User: An aspartate sits amid the hydrophobic helical residues of this site on an AlpA family transcriptional regulator from Betaproteobacteria. How does my antibody Fv meet it?

Target: MFSNKSETIPEALKNFDQLPDTANVRQPVVQALYACSPASVWRGVNAGRIPKPRKLSPRTTCWNVGELRAALIAAGNQGA

Starting Fv: VH: QVQLQESGPGLVKPSQTLSLTCSFSGFADKSNYFDLGWIRQPSGKGLEWLAYIWQRGTPYYNPSLKSRLTISKDTSKNQVSLKITSVTAADTAVYFCARATARVFAYWGQGTLVTVSS VL: DIQMTQSTSSLSASVGDRVTITCRASQRISNKVAWYQQKPGKAVKLLIYYGSRLASGVPSRFSGSGSGTDYTLTISSLQQEDFATYFCQQTYSSPVTFGQGTKLEIK

Co-folded model of the target and the binder:
């Protein structure tokens, strides 16, 4: 059975780089971007370090690509 | 605090290989989504992107210079290096190390001048 | 490759003036523009990214605008410390490319 293990962290980030700012991504991509666990994503959202997600449907949570890029750039600007 | 510092030879003779090193420290974020790279500026001229290397090792090169460039990373020393082969006077410039996220260069070093002269 | 053109190589202005620096891309770039300030002997400083987003620690007198191929950096009330060279950069695609720079001189 072929698994999707070929979508490693590098591939997920490479695919993200090609997305338009209007696109949305699911939580596994956010975990890859911030190199963190599922729980750490939500701690980051609550602390304002990671953008708030949106609902595409009652059970479908996603993040806007443009907002994620802006947050990652801002995080790189902070010292220690 | 975030710091990037270039180190280079100052003077290189034509046809030799130019080697540059960038030492970096103070990066507080743990993200996988950044690159470390090199940009140069000839005297009185604009900026030219040369290369960057993704935090996890994949290199990217300016196609106009790709055949002469090698970028590499030594994670144990927190260093990124650039080599430019077969230099000419056209390679005389200030060389900057910088950190990019989504192709935006938020942190730069102060630059190091390299002169190619006989 | 996307060419970025800053048609004005230098500007002179007085403290307190509103200054606008322009940049044109050779194709549409979806607001993927960054602006940088360069002073001699200093690290280059990011001012604006994604066309209009202000970088951390940058004074609010700096702003960016534009769309399509035409982008601007505006300094609403020029200060003595704003003497510098300003570069635009497209962040849309590799190879990333920069404008030629606009030197701002304060009278």
């Amino acid at each position: 059975m072929f698994s999707n293990k070929s979508e490693t962290i590098p591939e997920a980030l490479k695919n993200f780089d090609q997305l338009p700012d209007t696109a949305n991504v699911r939580q596994p991509v956010v975990q890859a971007l911030y190199a963190c666990s599922p729980a750490s994503v939500w701690r980051g959202v609550n602390a304002g370090r990671i953008p708030k997600p949106r609902k595409l449907s009652p059970r479908t949570t996603c993040w806007n690509v443009g907002e994620l890029r802006a947050a990652l750039i801002a995080a790189g600007n902070q010292g220690a | 605090q975030v710091q990037l510092q270039e180190s280079g030879p100052g003077l290189v003779k034509p046809s030799q290989t130019l080697s540059l090193t960038c030492s970096f420290s103070g990066f507080a974020d743990k993200s996988n989504y950044f690159d470390l790279g090199w940009i140069r500026q000839p005297s009185g001229k604009g900026l030219e992107w040369l290369a960057y290397i993704w935090q996890r090792g994949t290199p990217y090169y300016n196609p106009s210079l790709k055949s002469r460039l090698t970028i590499s990373k030594d994670t144990s020393k927190n260093q990124v290096s650039l080599k430019i082969t077969s230099v000419t006077a056209a390679d005389t410039a200030v060389y900057f190390c910088a950190r990019a996220t989504a192709r935006v260069f938020a942190y730069w070093g102060q630059g190091t001048l390299v002169t190619v002269s006989s | 490759d996307i060419q970025m053109t800053q048609s004005t190589s230098s500007l002179s202005a007085s403290v307190g003036d509103r200054v606008t620096i322009t940049c044109r891309a050779s194709q549409r770039i979806s607001n993927k523009v960054a602006w940088y300030q360069q002073k001699p002997g200093k690290a280059v400083k990011l001012l604006i990214y994604y066309g209009s987003r202000l970088a951390s620690g940058v004074p609010s007198r700096f702003s960016g605008s534009g769309s399509g191929t035409d982008y601007t950096l505006t300094i609403s009330s020029l200060q003595q410390e704003d003497f510098a060279t300003y570069f635009c950069q497209q962040t849309y695609s590799s190879p990333v490319t920069f404008g030629q720079g606009t030197k701002l001189e304060i009278k």

Advisor: That is Asp17, which hydrogen-bonds to H:Tyr33 and forms a salt bridge with H:Arg103. H: and L: mark the heavy and light chains, each numbered sequentially; target residues have no prefix. All structures and outcomes here are computed, without experimental confirmation.

User: Compare H:Tyr107 to Phe plus L:Lys32 to Arg with the start: which binds more tightly?

Advisor: Neither; they are predicted to be equivalent, so the start remains the baseline. Phenylalanine still lies against Gly76 and Asn77 but loses the hydroxyl's bonds to the target backbone. Arginine preserves the salt bridge to Asp21, while H:Arg103 loses its own.

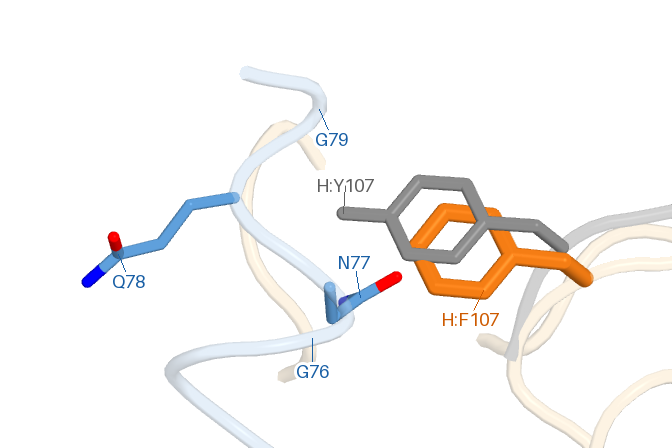
H:Tyr107 to Phe beside Gly76 to Gly79, with the old side chain gray, the new orange and target residues blue. Dashes in these pictures mark polar contacts in a single prediction; the text follows the consensus of the predictions, so the two can differ.

User: Is H:Asp29 to Ile with L:Tyr49 to Gly an upgrade?

Advisor: No, a predicted downgrade, with no reliable bound arrangement. H:Asp29 only grazes the target, whereas framework residue L:Tyr49 covers Ala70 and Ile73, so losing that ring may matter more.

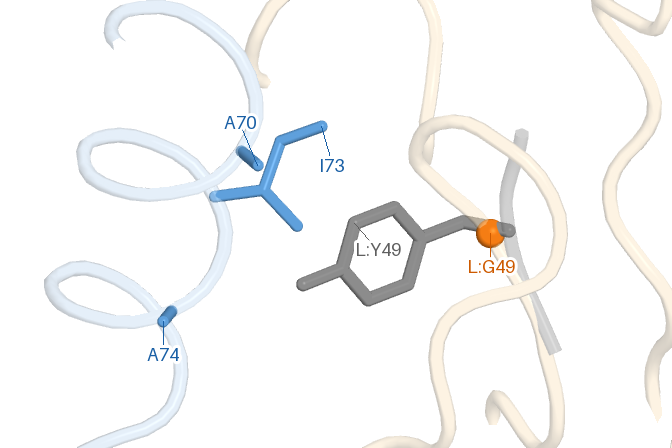
L:Tyr49 to Gly, overlaid on the baseline pose near Ala70 and Ile73.

User: What happens with H:Tyr33 to Glu and H:Arg56 to Asp?

Advisor: Modelled binding gets weaker, and the pose is uncertain. In CDR-H1, the tyrosine nestles among Leu13, Phe16, Leu33 and Leu72; a carboxylate probably suits neither them nor Asp17. H:Arg56 is peripheral.

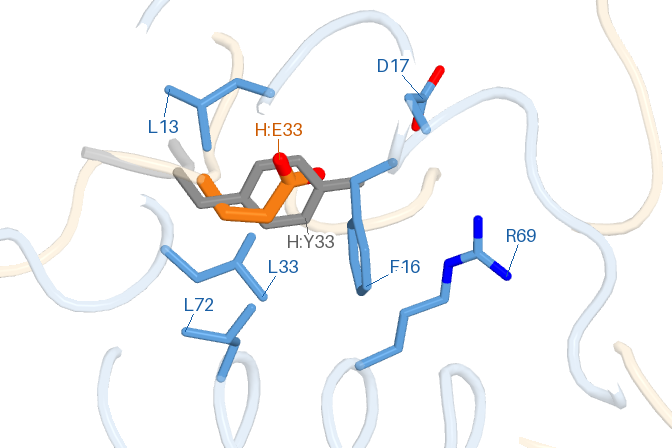
H:Tyr33 to Glu among Leu13, Phe16 and Asp17.

User: How is binding affected by H:Trp54 to Ala with H:Ala106 to Tyr?

Advisor: Very positively in the prediction, making this the baseline. CDR-H2 gives up tryptophan's contacts with Pro10 and Leu13, but the CDR-H3 tyrosine rests on Gly76 and Asn77, where alanine hardly reached. That added surface plausibly outweighs the losses, which include H:Arg103's salt bridge.

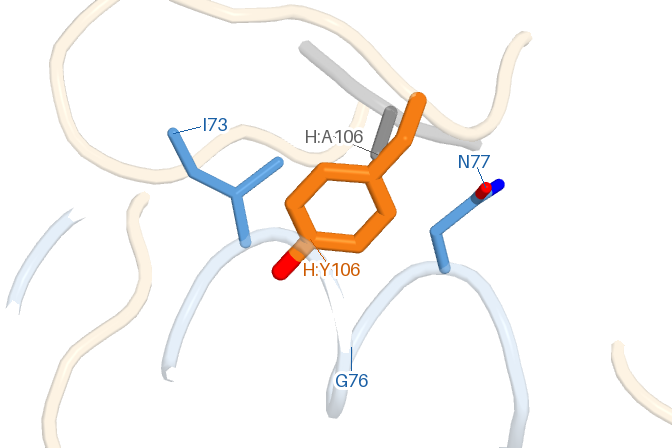
H:Ala106 to Tyr beside Gly76 and Asn77.

User: Would it bind better or worse after H:Ala54 to Trp and H:Thr58 to Asp?

Advisor: Better, as modelled, and both carry forward. Unlike alanine, tryptophan reaches Leu13, Lys14 and Asp17, while the aspartate brushes the oppositely charged Lys14. This suggests the previous gain came despite removing tryptophan.

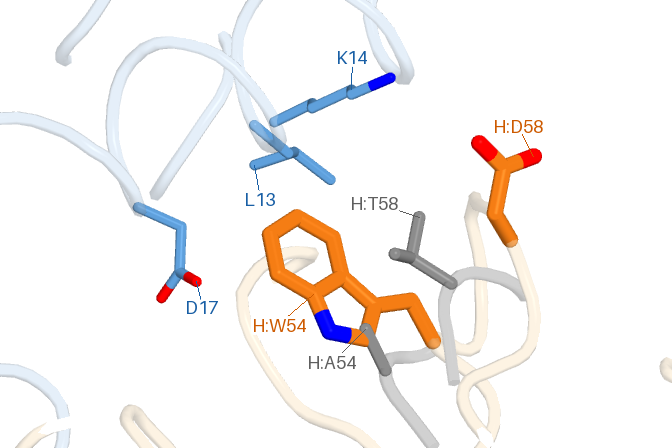
H:Ala54 to Trp and H:Thr58 to Asp near Leu13, Lys14 and Asp17.

User: Should H:Tyr60 to Val with H:Arg103 to Ile go into affinity maturation?

Advisor: No; the pair is predicted to undermine binding severely. In this baseline H:Arg103 again pairs with Asp17, which uncharged isoleucine cannot do. Valine also drops a faint contact with Lys14.

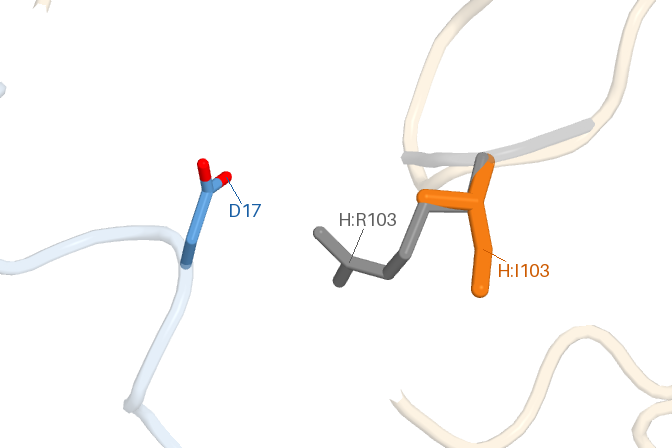
H:Arg103 to Ile near Asp17.

User: Which binds more tightly, the baseline or H:Lys30 to Val with L:Ser56 to Tyr?

Advisor: The baseline, by a wide predicted margin. Tyrosine retains the backbone bond to Asn77 and adds Gln78, while valine, like lysine, skims Tyr34. Those contacts don't explain the drop, though neighbouring CDR-H1 residues lose contacts with Leu13, Leu33 and Ala75.

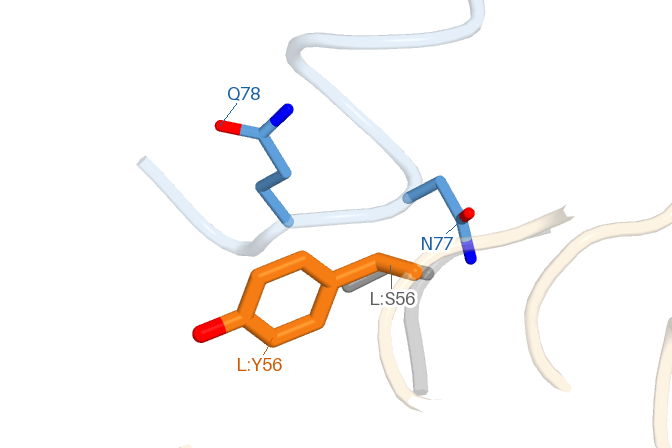
L:Ser56 to Tyr beside Asn77 and Gln78.

User: Is H:Ala28 to Leu with H:Tyr33 to Gly an upgrade?

Advisor: No, a large computed downgrade. Leucine loses alanine's backbone bond to Gly79. Glycine bonds to Leu33's backbone but has no ring to fill the hydrophobic pocket, and the antibody shifts.

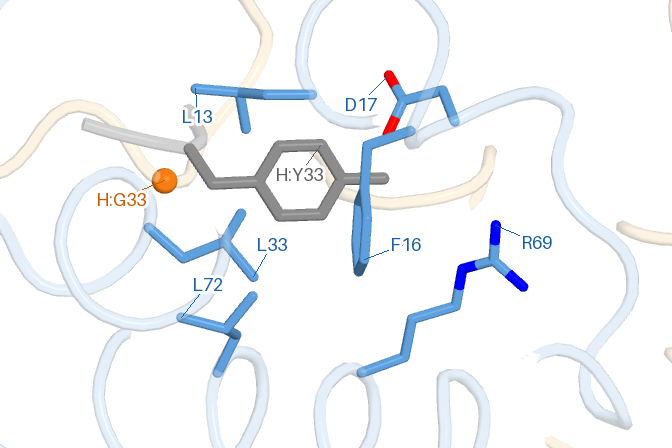
H:Tyr33 to Gly among Leu13, Leu33 and Leu72.

User: What happens if we go with H:Asp29 to Trp and H:Tyr106 to Ser?

Advisor: Predicted binding gets much weaker. Tryptophan loses aspartate's contact with Ala75, and the pose moves. Serine hydrogen-bonds to Asn77, probably a poor exchange for a ring spanning Gly76 and Asn77.

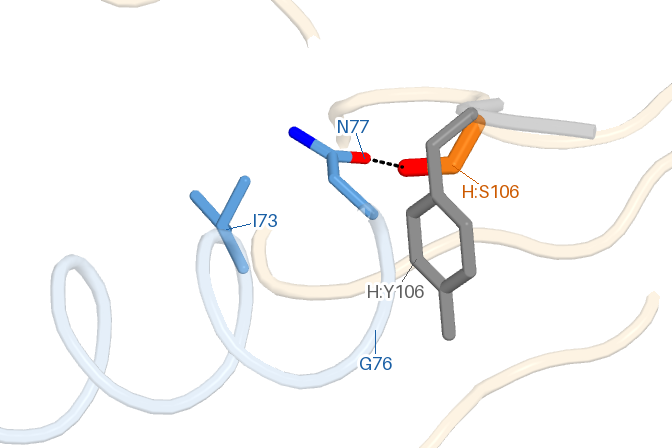
H:Tyr106 to Ser beside Gly76 and Asn77.

User: How do H:Tyr33 to Gly and L:Tyr49 to Asp affect binding?

Advisor: Very negatively, by prediction, and no dependable pose emerges. One ring leaves the pocket and another leaves Ile73, likely stripping hydrophobic contact from both chains.

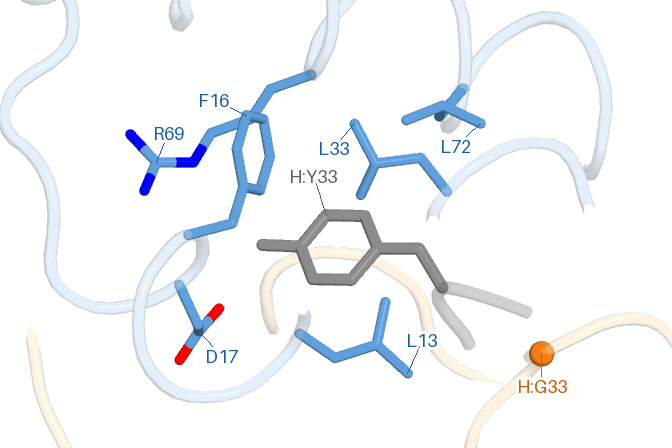
H:Tyr33 to Gly, overlaid on the baseline pose near Leu13, Phe16 and Leu72.

User: Better or worse after H:Arg103 to Tyr and L:Arg53 to Asp?

Advisor: Much worse, as computed, with the antibody's placement unresolved. L:Arg53 only grazes Ala70 in the baseline, so removing Asp17's positive partner is the likelier cause.

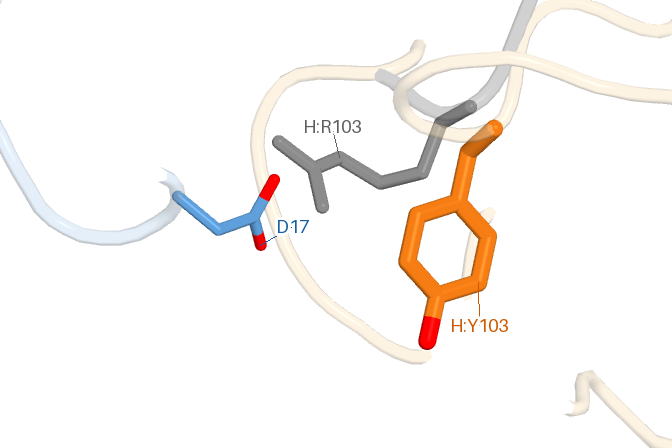
H:Arg103 to Tyr, overlaid on the baseline pose near Asp17.

User: Should H:Tyr33 to Glu with H:Tyr106 to Asn go forward?

Advisor: No; expected binding falls sharply. There is no trustworthy pose to inspect, but smaller polar groups presumably cannot replace the rings in the pocket and over Gly76.

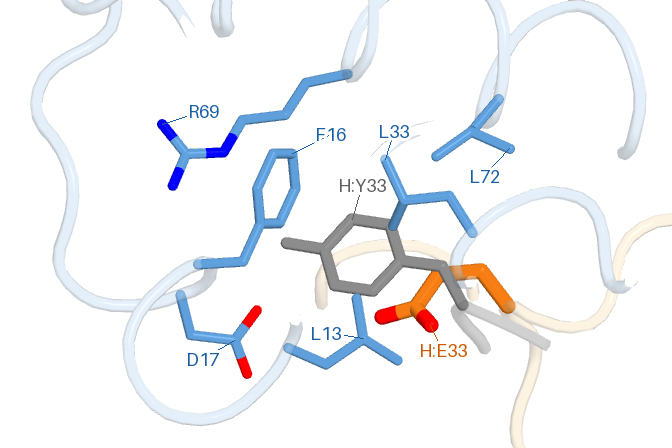
H:Tyr33 to Glu near Phe16, Asp17 and Leu72.

User: Compare H:Phe27 to Asn plus H:Tyr33 to Phe with the baseline: which is tighter?

Advisor: The baseline is predicted to be far tighter. In a shifted pose, H:Phe33 still touches Leu13 and Leu33 but loses Phe16, Leu72 and the Asp17 hydrogen bond. The hydroxyl may position the ring, though H:Phe27, scarcely touching Gly79, could matter by shaping the loop.

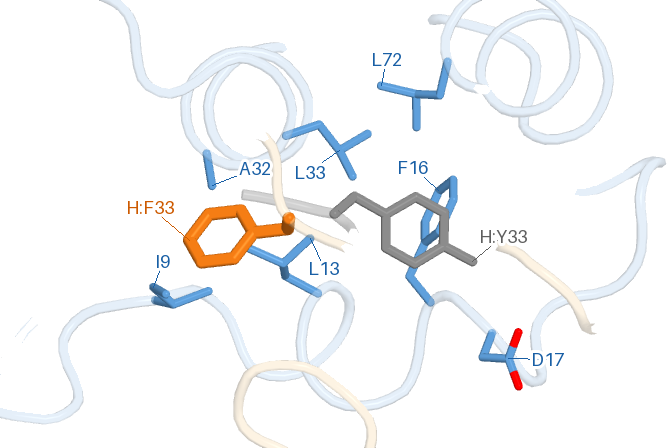
H:Tyr33 to Phe among Leu13, Asp17 and Leu33.

User: Is H:Trp54 to Tyr with H:Tyr60 to Asn an upgrade?

Advisor: No, a steep modelled downgrade. The new tyrosine hydrogen-bonds to Asp17 but surrenders Leu13 and Lys14, and asparagine loses a glancing Lys14 contact. Since H:Ala54 was tolerated earlier, the H:Tyr60 substitution may share the blame.

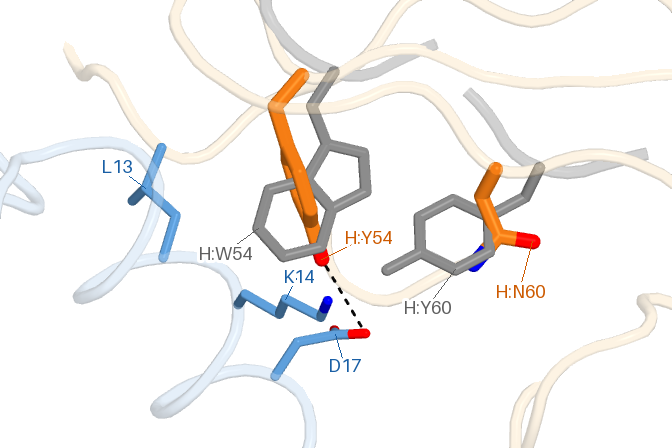
H:Trp54 to Tyr and H:Tyr60 to Asn near Leu13, Lys14 and Asp17.

User: What happens with H:Tyr33 to Gly and H:Trp54 to Asp?

Advisor: Computed binding weakens greatly. Both rings against Leu13 and Asp17 disappear: glycine hardly meets the pocket, and aspartate finds no lasting partner. The antibody moves, bringing H:Asp35 near Asp17, where the charges may repel.

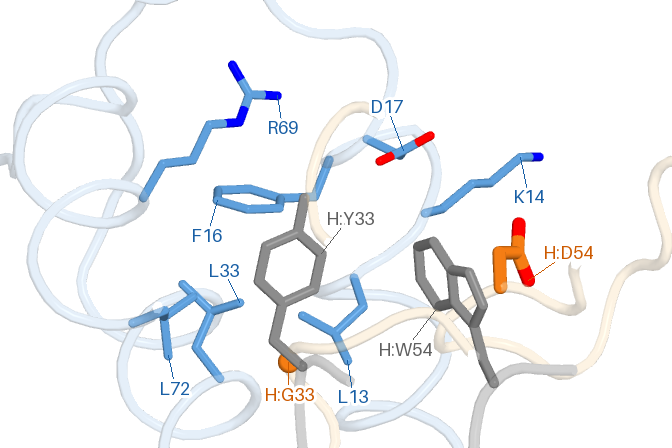
H:Tyr33 to Gly and H:Trp54 to Asp around Leu13 and Asp17.

User: How is binding affected by H:Pro59 to Ala and L:Pro95 to Thr?

Advisor: Positively, in the prediction; this becomes the baseline. Neither position holds a target contact before or after, yet H:Tyr33 gains a hydrogen bond to Arg69 and L:Tyr50 settles against that same residue. Removing rigid prolines may let the loops adjust.

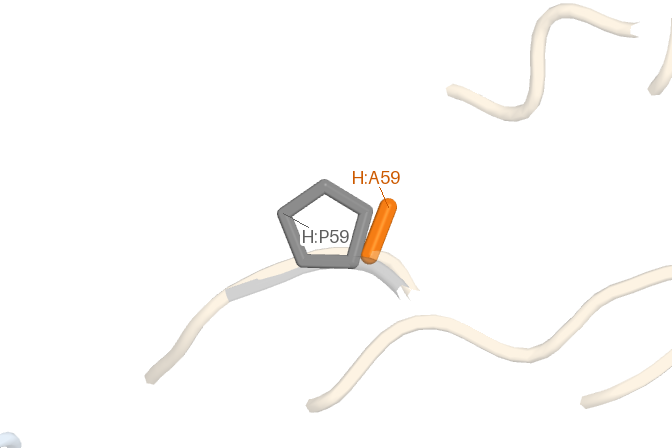
H:Pro59 to Ala, with no target residue close enough to draw.

User: Better or worse after H:Asn32 to Trp and L:Arg53 to Tyr?

Advisor: Neither; predicted binding is similar, so the baseline stays. Tryptophan keeps the contacts with Ile9, Leu13 and Ala35, and tyrosine keeps Ala70. New CDR-H1 contacts may offset the lost hydrogen bond to Ala32's backbone.

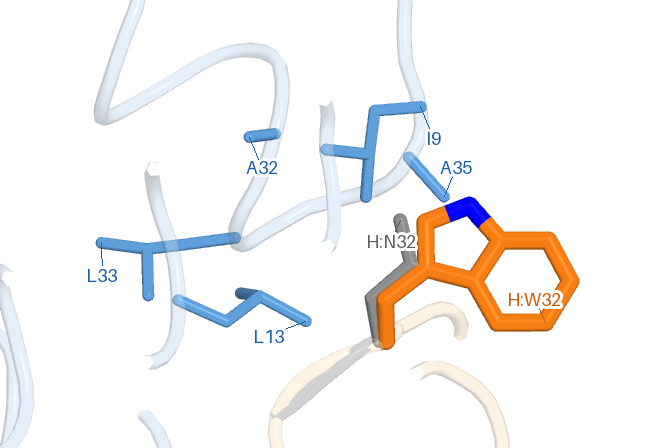
H:Asn32 to Trp near Ile9, Leu13 and Ala35.

User: Which variant ranks highest overall?

Advisor: The one carrying H:Thr58 to Asp, H:Pro59 to Ala, H:Ala106 to Tyr and L:Pro95 to Thr. It has a confidently modelled interface and is predicted to bind far better than the start.

Its sequence: VH: QVQLQESGPGLVKPSQTLSLTCSFSGFADKSNYFDLGWIRQPSGKGLEWLAYIWQRGDAYYNPSLKSRLTISKDTSKNQVSLKITSVTAADTAVYFCARATARVFYYWGQGTLVTVSS VL: DIQMTQSTSSLSASVGDRVTITCRASQRISNKVAWYQQKPGKAVKLLIYYGSRLASGVPSRFSGSGSGTDYTLTISSLQQEDFATYFCQQTYSSTVTFGQGTKLEIK

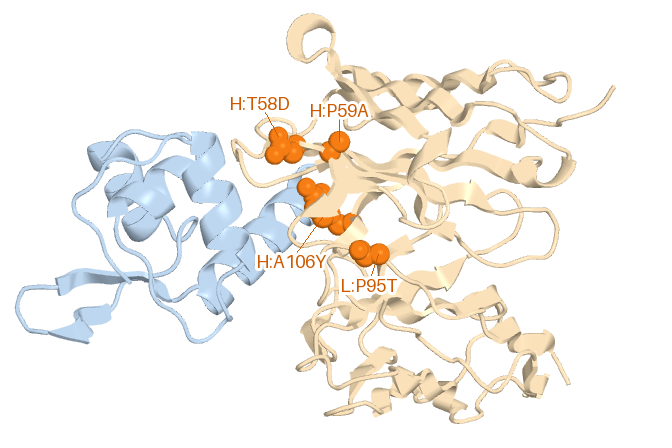
The whole final complex, with the target pale blue, the binder pale orange and side chains that differ from the start as orange spheres.

User: What does this target want from a binder?

Advisor: The predictions favor aromatic rings on its helices and polar partners for Asp17. H:Tyr33 supplies both, filling the hydrophobic pocket while bonding to Asp17 and Arg69. Around it, they favor the broad H:Trp54 over Leu13, positive H:Arg103 beside Asp17, H:Tyr106 across Gly76 and Asn77, and L:Tyr49 on Ile73. Replacing H:Pro59 and L:Pro95 together seems to help indirectly, while H:Asn32, H:Tyr107, L:Lys32 and L:Arg53 allow some latitude.

They disfavor swapping the central rings for small or acidic residues, or removing H:Arg103's charge. Because the substitutions come in pairs, each single-position preference remains an inference.